# Mutational analysis of a minibinder against a winged helix-turn-helix protein

Target sequence: MDKEHPTRWTLYADPSSCVFLADFLKNSGFLEKIKLEPATDTNGVIRAEAVNIPALIFKTPIRLGELLDTLNKTKPSNPKSRNIIDHKAFTLDKTLGTLNLKKFPKSQEIRLTEKEVAVIDYLYSNSHRTVSRKELLTAVWDYAESVETHTLETHIYRLRQKIEVDPSAPRILCTDENGYTLKG

Starting binder sequence: MELEIKLIEEPNGEPLVSFYQYDKVEGIDNEFLMEVPVSEERMAELRRILGGRYRIEVPDSASEEERARAREAYRRAYLAVFDLVKRLQ

The target is a winged helix-turn-helix domain-containing protein from an Alphaproteobacteria bacterium, possibly a single domain of it. The 89-residue binder starts with its third strand paired to the target backbone at Ile62, beside a hydrophobic patch that includes target Phe20, Leu21, Ile46 and Leu64. Its second helix lies against the target helix bearing Phe20, Asp23 and Phe24. All structures and outcomes here are computed predictions, and binding has not been measured.

## Round 1: K24P

Replacing binder Lys24 with proline greatly improves predicted binding. Neither residue keeps a steady contact with the target from this loop position. New contacts appear elsewhere: binder Leu16 rests against target Arg63, and binder Gln21 and Asn30 hydrogen-bond to target Ser16 and Asp14, respectively. Proline restricts the backbone, so it may hold the loop in a shape that presents the neighbouring strands better. This variant becomes the current lead.

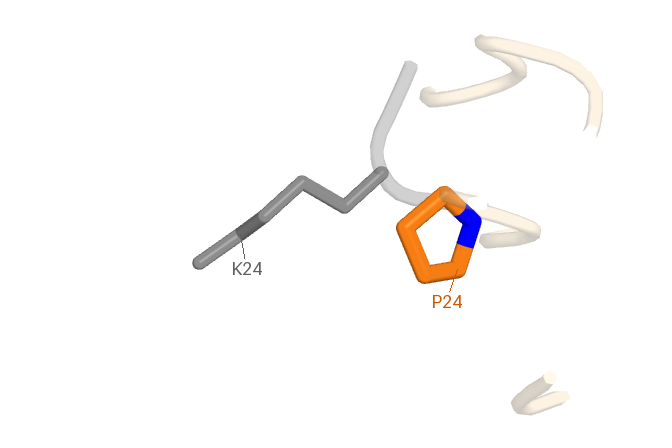
K24P, with no target residue near enough to draw; close-ups show the old side chain in gray, the new one in orange and target residues in blue. Each close-up shows one of several predicted models, with close polar atoms joined by dashes; some don't hold up in repeat predictions, and the text doesn't count them.

## Round 2: R75H

Histidine in place of Arg75, in the binder's second helix, ranks far lower than the current lead. Arginine forms a salt bridge with target Asp23, whereas histidine meets target Pro105 and hydrogen-bonds to the backbone of target Lys102, outside the original site. Binder Asp83 and Lys86 also lose their hydrogen bonds to target Asn27. The shorter, mostly neutral histidine probably cannot replace a charge pair that helps position the helix.

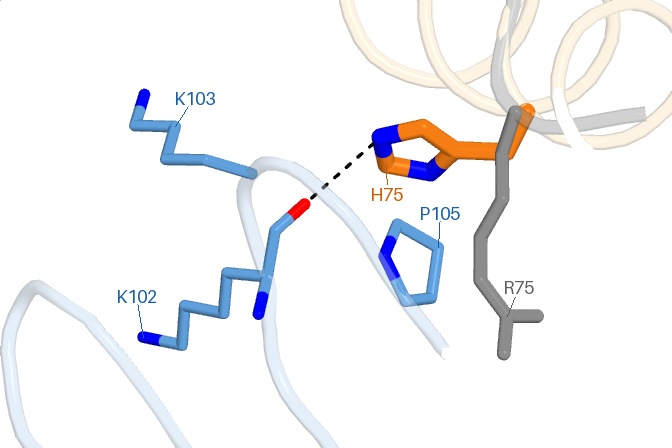
R75H with target Lys102, Lys103 and Pro105, the old binder superimposed on the new pose.

## Round 3: D83S

Predicted binding is essentially unchanged when binder Asp83 becomes serine. The aspartate hydrogen-bonds to target Asn27, which serine only grazes. That bond appears to contribute little, and the current lead keeps Asp83.

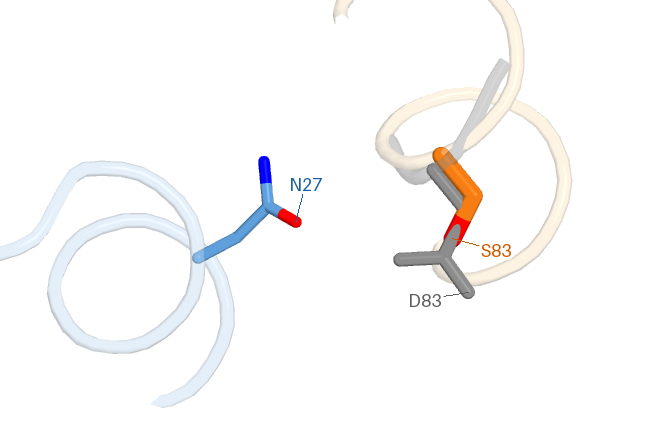
D83S beside target Asn27.

## Round 4: F32K

Lysine at binder position 32 is expected to hurt binding severely. Phe32 extends from the third strand to sit among target Ser17, Phe20, Leu21, Ile46, Ile62 and Leu64. With lysine, the binder cannot be placed reliably. Burying a charge in this largely nonpolar pocket is probably costly, as is losing the ring.

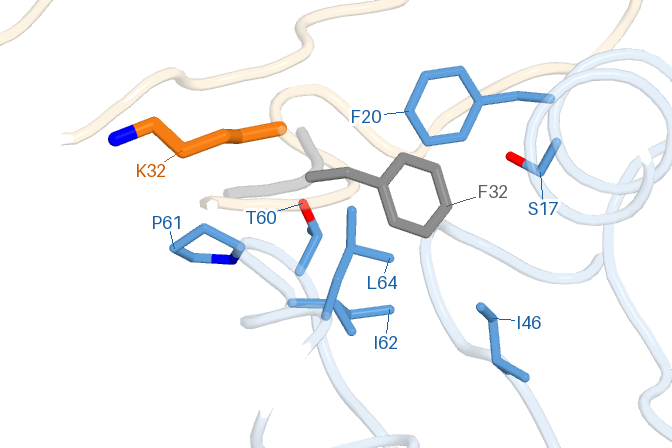
F32K overlaid on the earlier pose, with target residues including Phe20, Ile46, Ile62 and Leu64.

## Round 5: F32N

Asparagine at the same position also ranks far lower. The ring's contacts with the pocket give way to an uncertain binding arrangement. Because asparagine is neutral, the loss of hydrophobic bulk is a likelier shared explanation than charge alone.

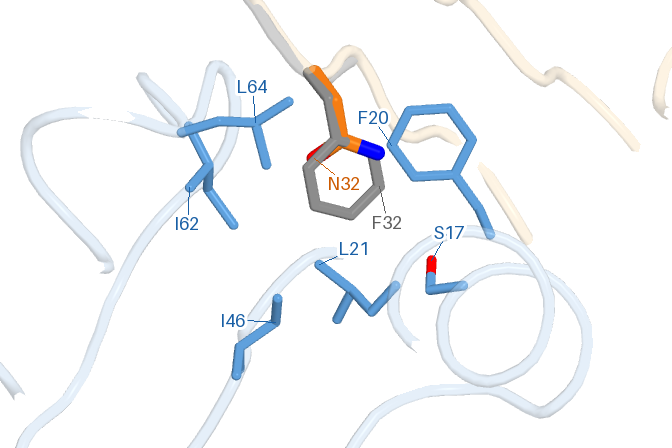
F32N overlaid on the earlier pose, among target Ser17, Phe20, Leu21, Ile46, Ile62 and Leu64.

## Round 6: F82S

Changing binder Phe82 to serine reduces predicted binding. From the second helix, phenylalanine covers target Phe20, Asp23, Phe24 and Asn27, while serine only skims Phe24 and Asn27. At target Ser16, contacts from binder Ile28 and Asn30 replace the hydrogen bond from binder Gln21. These apparently do not compensate for uncovering the aromatic face of the target helix.

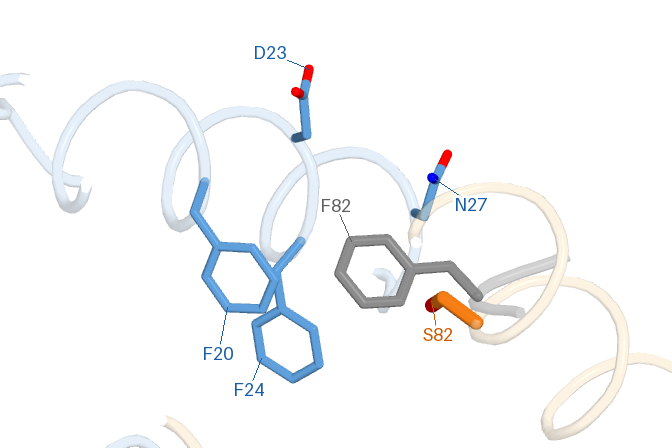
F82S facing target Phe20, Asp23, Phe24 and Asn27.

## Round 7: L79M

Methionine in place of binder Leu79 ranks about level with the current lead. Both side chains lie against target Asp23, suggesting that either nonpolar residue can fill this space. Leu79 is retained.

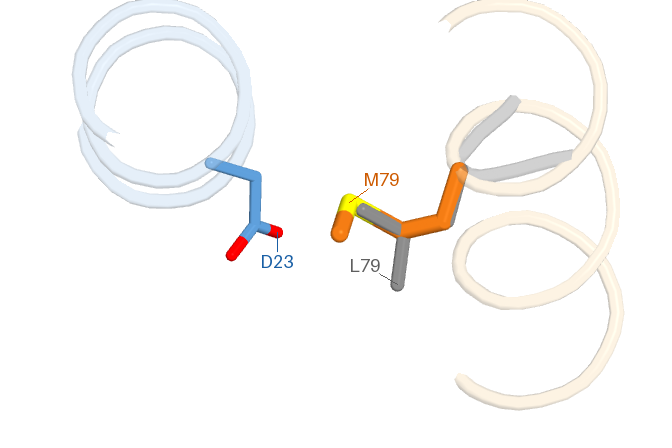
L79M next to target Asp23.

## Round 8: K86H

Exchanging binder Lys86 for histidine is expected neither to help nor to hurt appreciably. A hydrogen bond to the backbone of target Asn27 gives way to close contact with target Phe24, Asn27 and Ser28, while binder Leu16 loses touch with target Arg63. The gains and losses may offset each other, and the mutation is not carried forward.

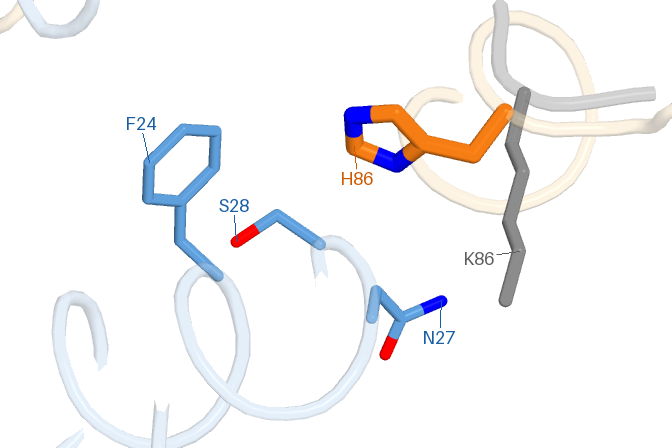
K86H with target Phe24, Asn27 and Ser28.

## Round 9: I28N

Predicted binding is sharply reduced when binder Ile28 becomes asparagine. Isoleucine, in the third strand, leans on target Asp14, whereas the variant has no dependable placement. That contact alone hardly explains so large an effect. Isoleucine is branched and favors strands, so it may also support the binder's local structure.

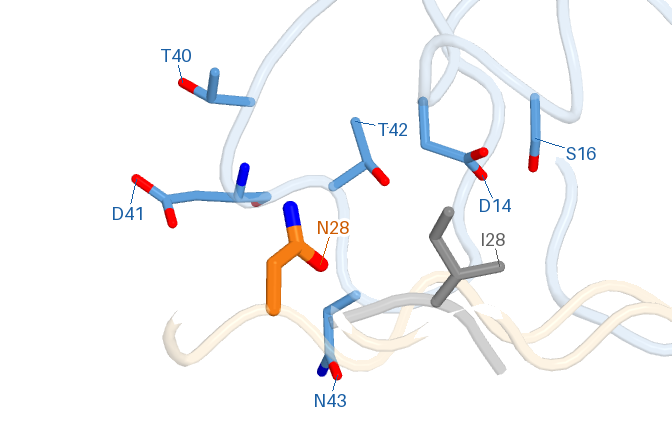
I28N overlaid on the earlier pose, near target Asp14, Ser16 and Thr40 to Asn43.

## Round 10: I28A

Alanine at binder position 28 likewise ranks far lower. The side chain that meets target Asp14 is cut to a methyl group, and the complex is again uncertain. Alanine adds no polarity, so both results point to a need for isoleucine's bulk or strand preference.

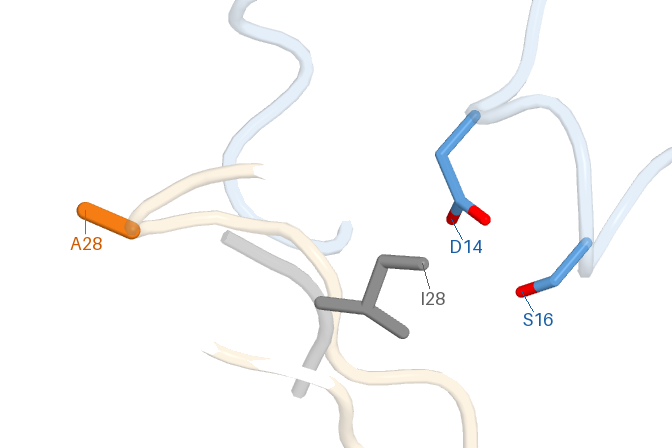
I28A overlaid on the earlier pose, near target Asp14 and Ser16.

## Round 11: F32T

Threonine in place of binder Phe32 is expected to hurt greatly. Phenylalanine fills the pocket around target Phe20 and Ile62, but the variant yields no trustworthy docking. Threonine suits strands well, which suggests that strand preference cannot substitute for a large ring here.

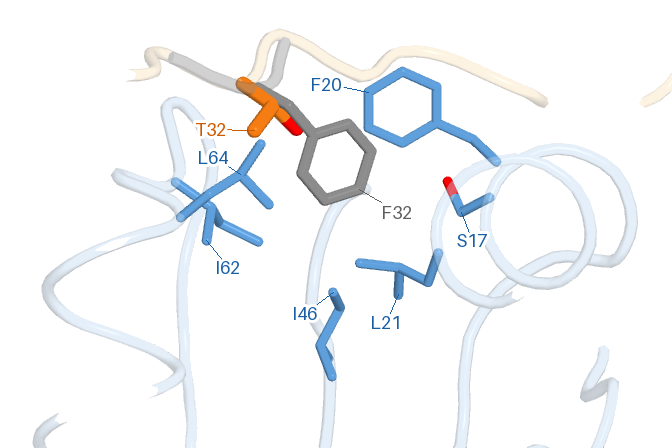
F32T overlaid on the earlier pose, among target Ser17, Phe20, Leu21, Ile46, Ile62 and Leu64.

## Round 12: D29N

Converting binder Asp29 to asparagine improves predicted binding. Both residues make only glancing contact with target Gly44 and Thr60 from the third strand, so the contacts do not explain the gain. Removing a negative charge may ease the strand's approach to a surface that includes target Asp14. The variant, carrying K24P/D29N, becomes the current lead.

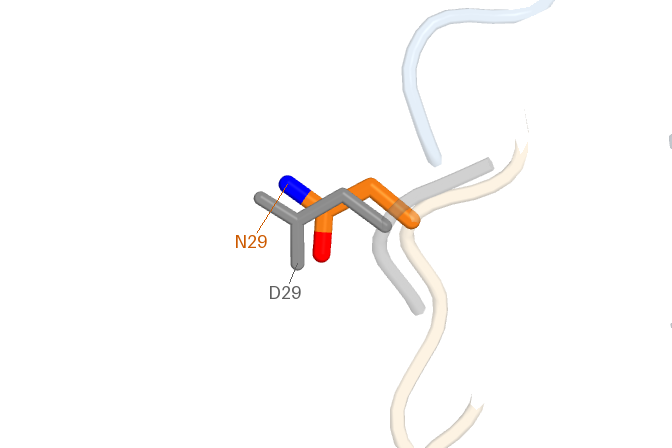
D29N, with no target residue close enough to be shown.

## Round 13: F32Y

Tyrosine at binder position 32 leaves predicted binding about the same as for the current lead. It keeps phenylalanine's pocket contacts and adds a hydrogen bond to target Ser17, while binder Asn30 gains one to target Ser16. Set against lysine, asparagine and threonine, this suggests that the aromatic ring is what matters, with no clear benefit from the hydroxyl. Phe32 stays.

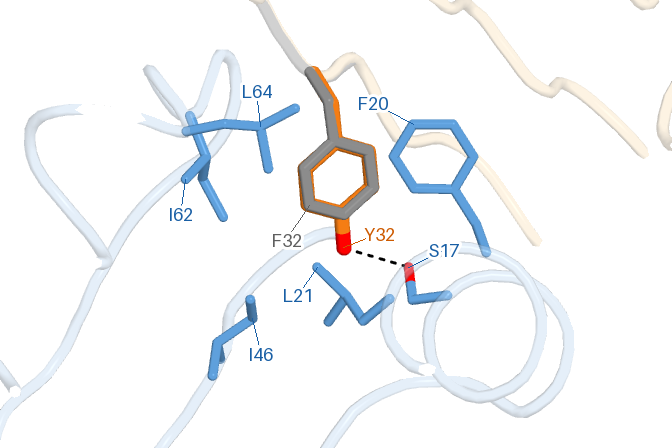
F32Y among target Ser17, Phe20, Leu21, Ile46, Ile62 and Leu64.

## Round 14: L16Y

The ranking hardly moves when Leu16, in the binder's second strand, becomes tyrosine. Leucine rests against target Arg63, which tyrosine scarcely reaches. This contact seems to be a minor one, and the mutation is set aside.

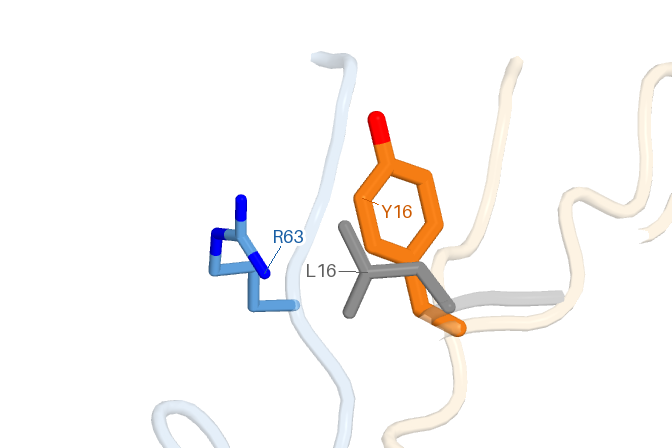
L16Y beside target Arg63.

## Round 15: L16W

Tryptophan at binder position 16 also ranks about level. It preserves the contact with target Arg63, although binder Glu35 loses its hydrogen bond to the backbone of target Gly65. The position appears to accommodate a large ring without profiting from it, and Leu16 is kept.

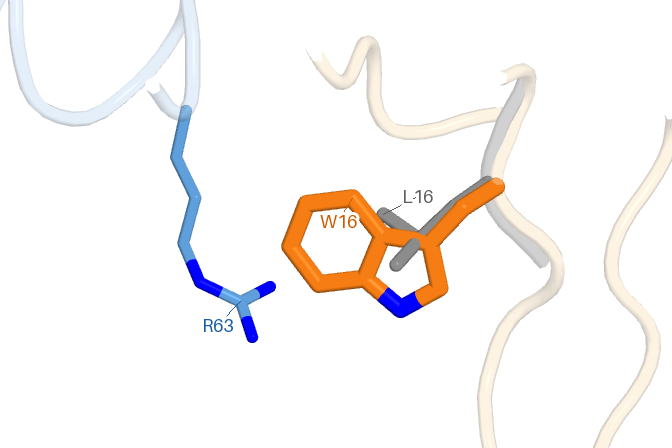
L16W beside target Arg63.

## Round 16: Q21R

Arginine in place of binder Gln21 greatly reduces predicted binding. In the current lead, this second-strand glutamine only brushes target Ser16, Ser17 and Phe20. With arginine, the binder's position becomes unreliable. The longer, charged side chain may crowd the edge of the interface, though no dependable structure confirms this.

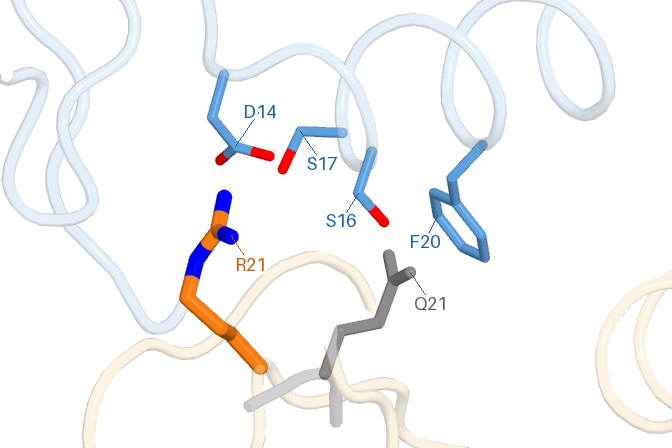
Q21R overlaid on the earlier pose, with target Asp14, Ser16, Ser17 and Phe20.

## Final design: K24P/D29N

The best design overall carries K24P/D29N. It ranks far higher than the starting binder, and its interface is predicted with confidence.

Final binder sequence: MELEIKLIEEPNGEPLVSFYQYDPVEGINNEFLMEVPVSEERMAELRRILGGRYRIEVPDSASEEERARAREAYRRAYLAVFDLVKRLQ

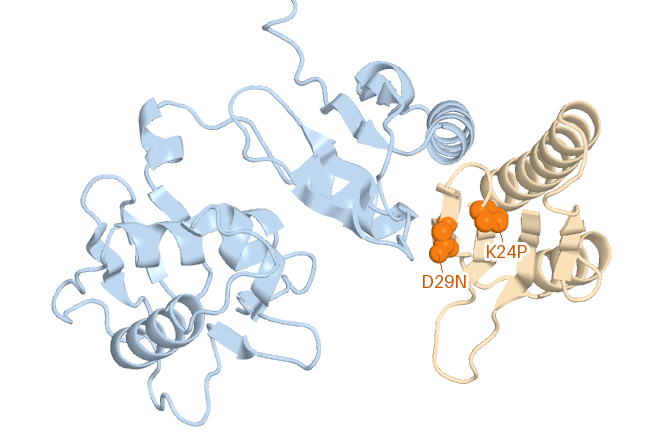
The final complex, with the target in pale blue, the binder in pale orange and the side chains changed by K24P/D29N as orange spheres.

## What the target wants from a binder

The predictions favor a binder strand that pairs with the target backbone at Ile62 and Leu64 and sets an aromatic ring, phenylalanine or tyrosine at binder position 32, into the adjacent hydrophobic pocket. On the binder helix, they favor Arg75 opposite target Asp23 and the large nonpolar Phe82 over target Phe20 and Phe24. Binder Glu35 also forms a salt bridge with target Arg63, and binder Tyr78 hydrogen-bonds to target Asp23, but neither is tested by mutation.

Around this core, the predictions prefer a binder with proline at loop position 24, isoleucine at 28 and neutral asparagine at 29, even though these make little or no direct contact. Binder positions 16, 79, 83 and 86 tolerate the substitutions tried. The changes expected to hurt are small polar or charged residues at 32, serine at 82, smaller side chains at 28, loss of the salt bridge at 75, and arginine at 21.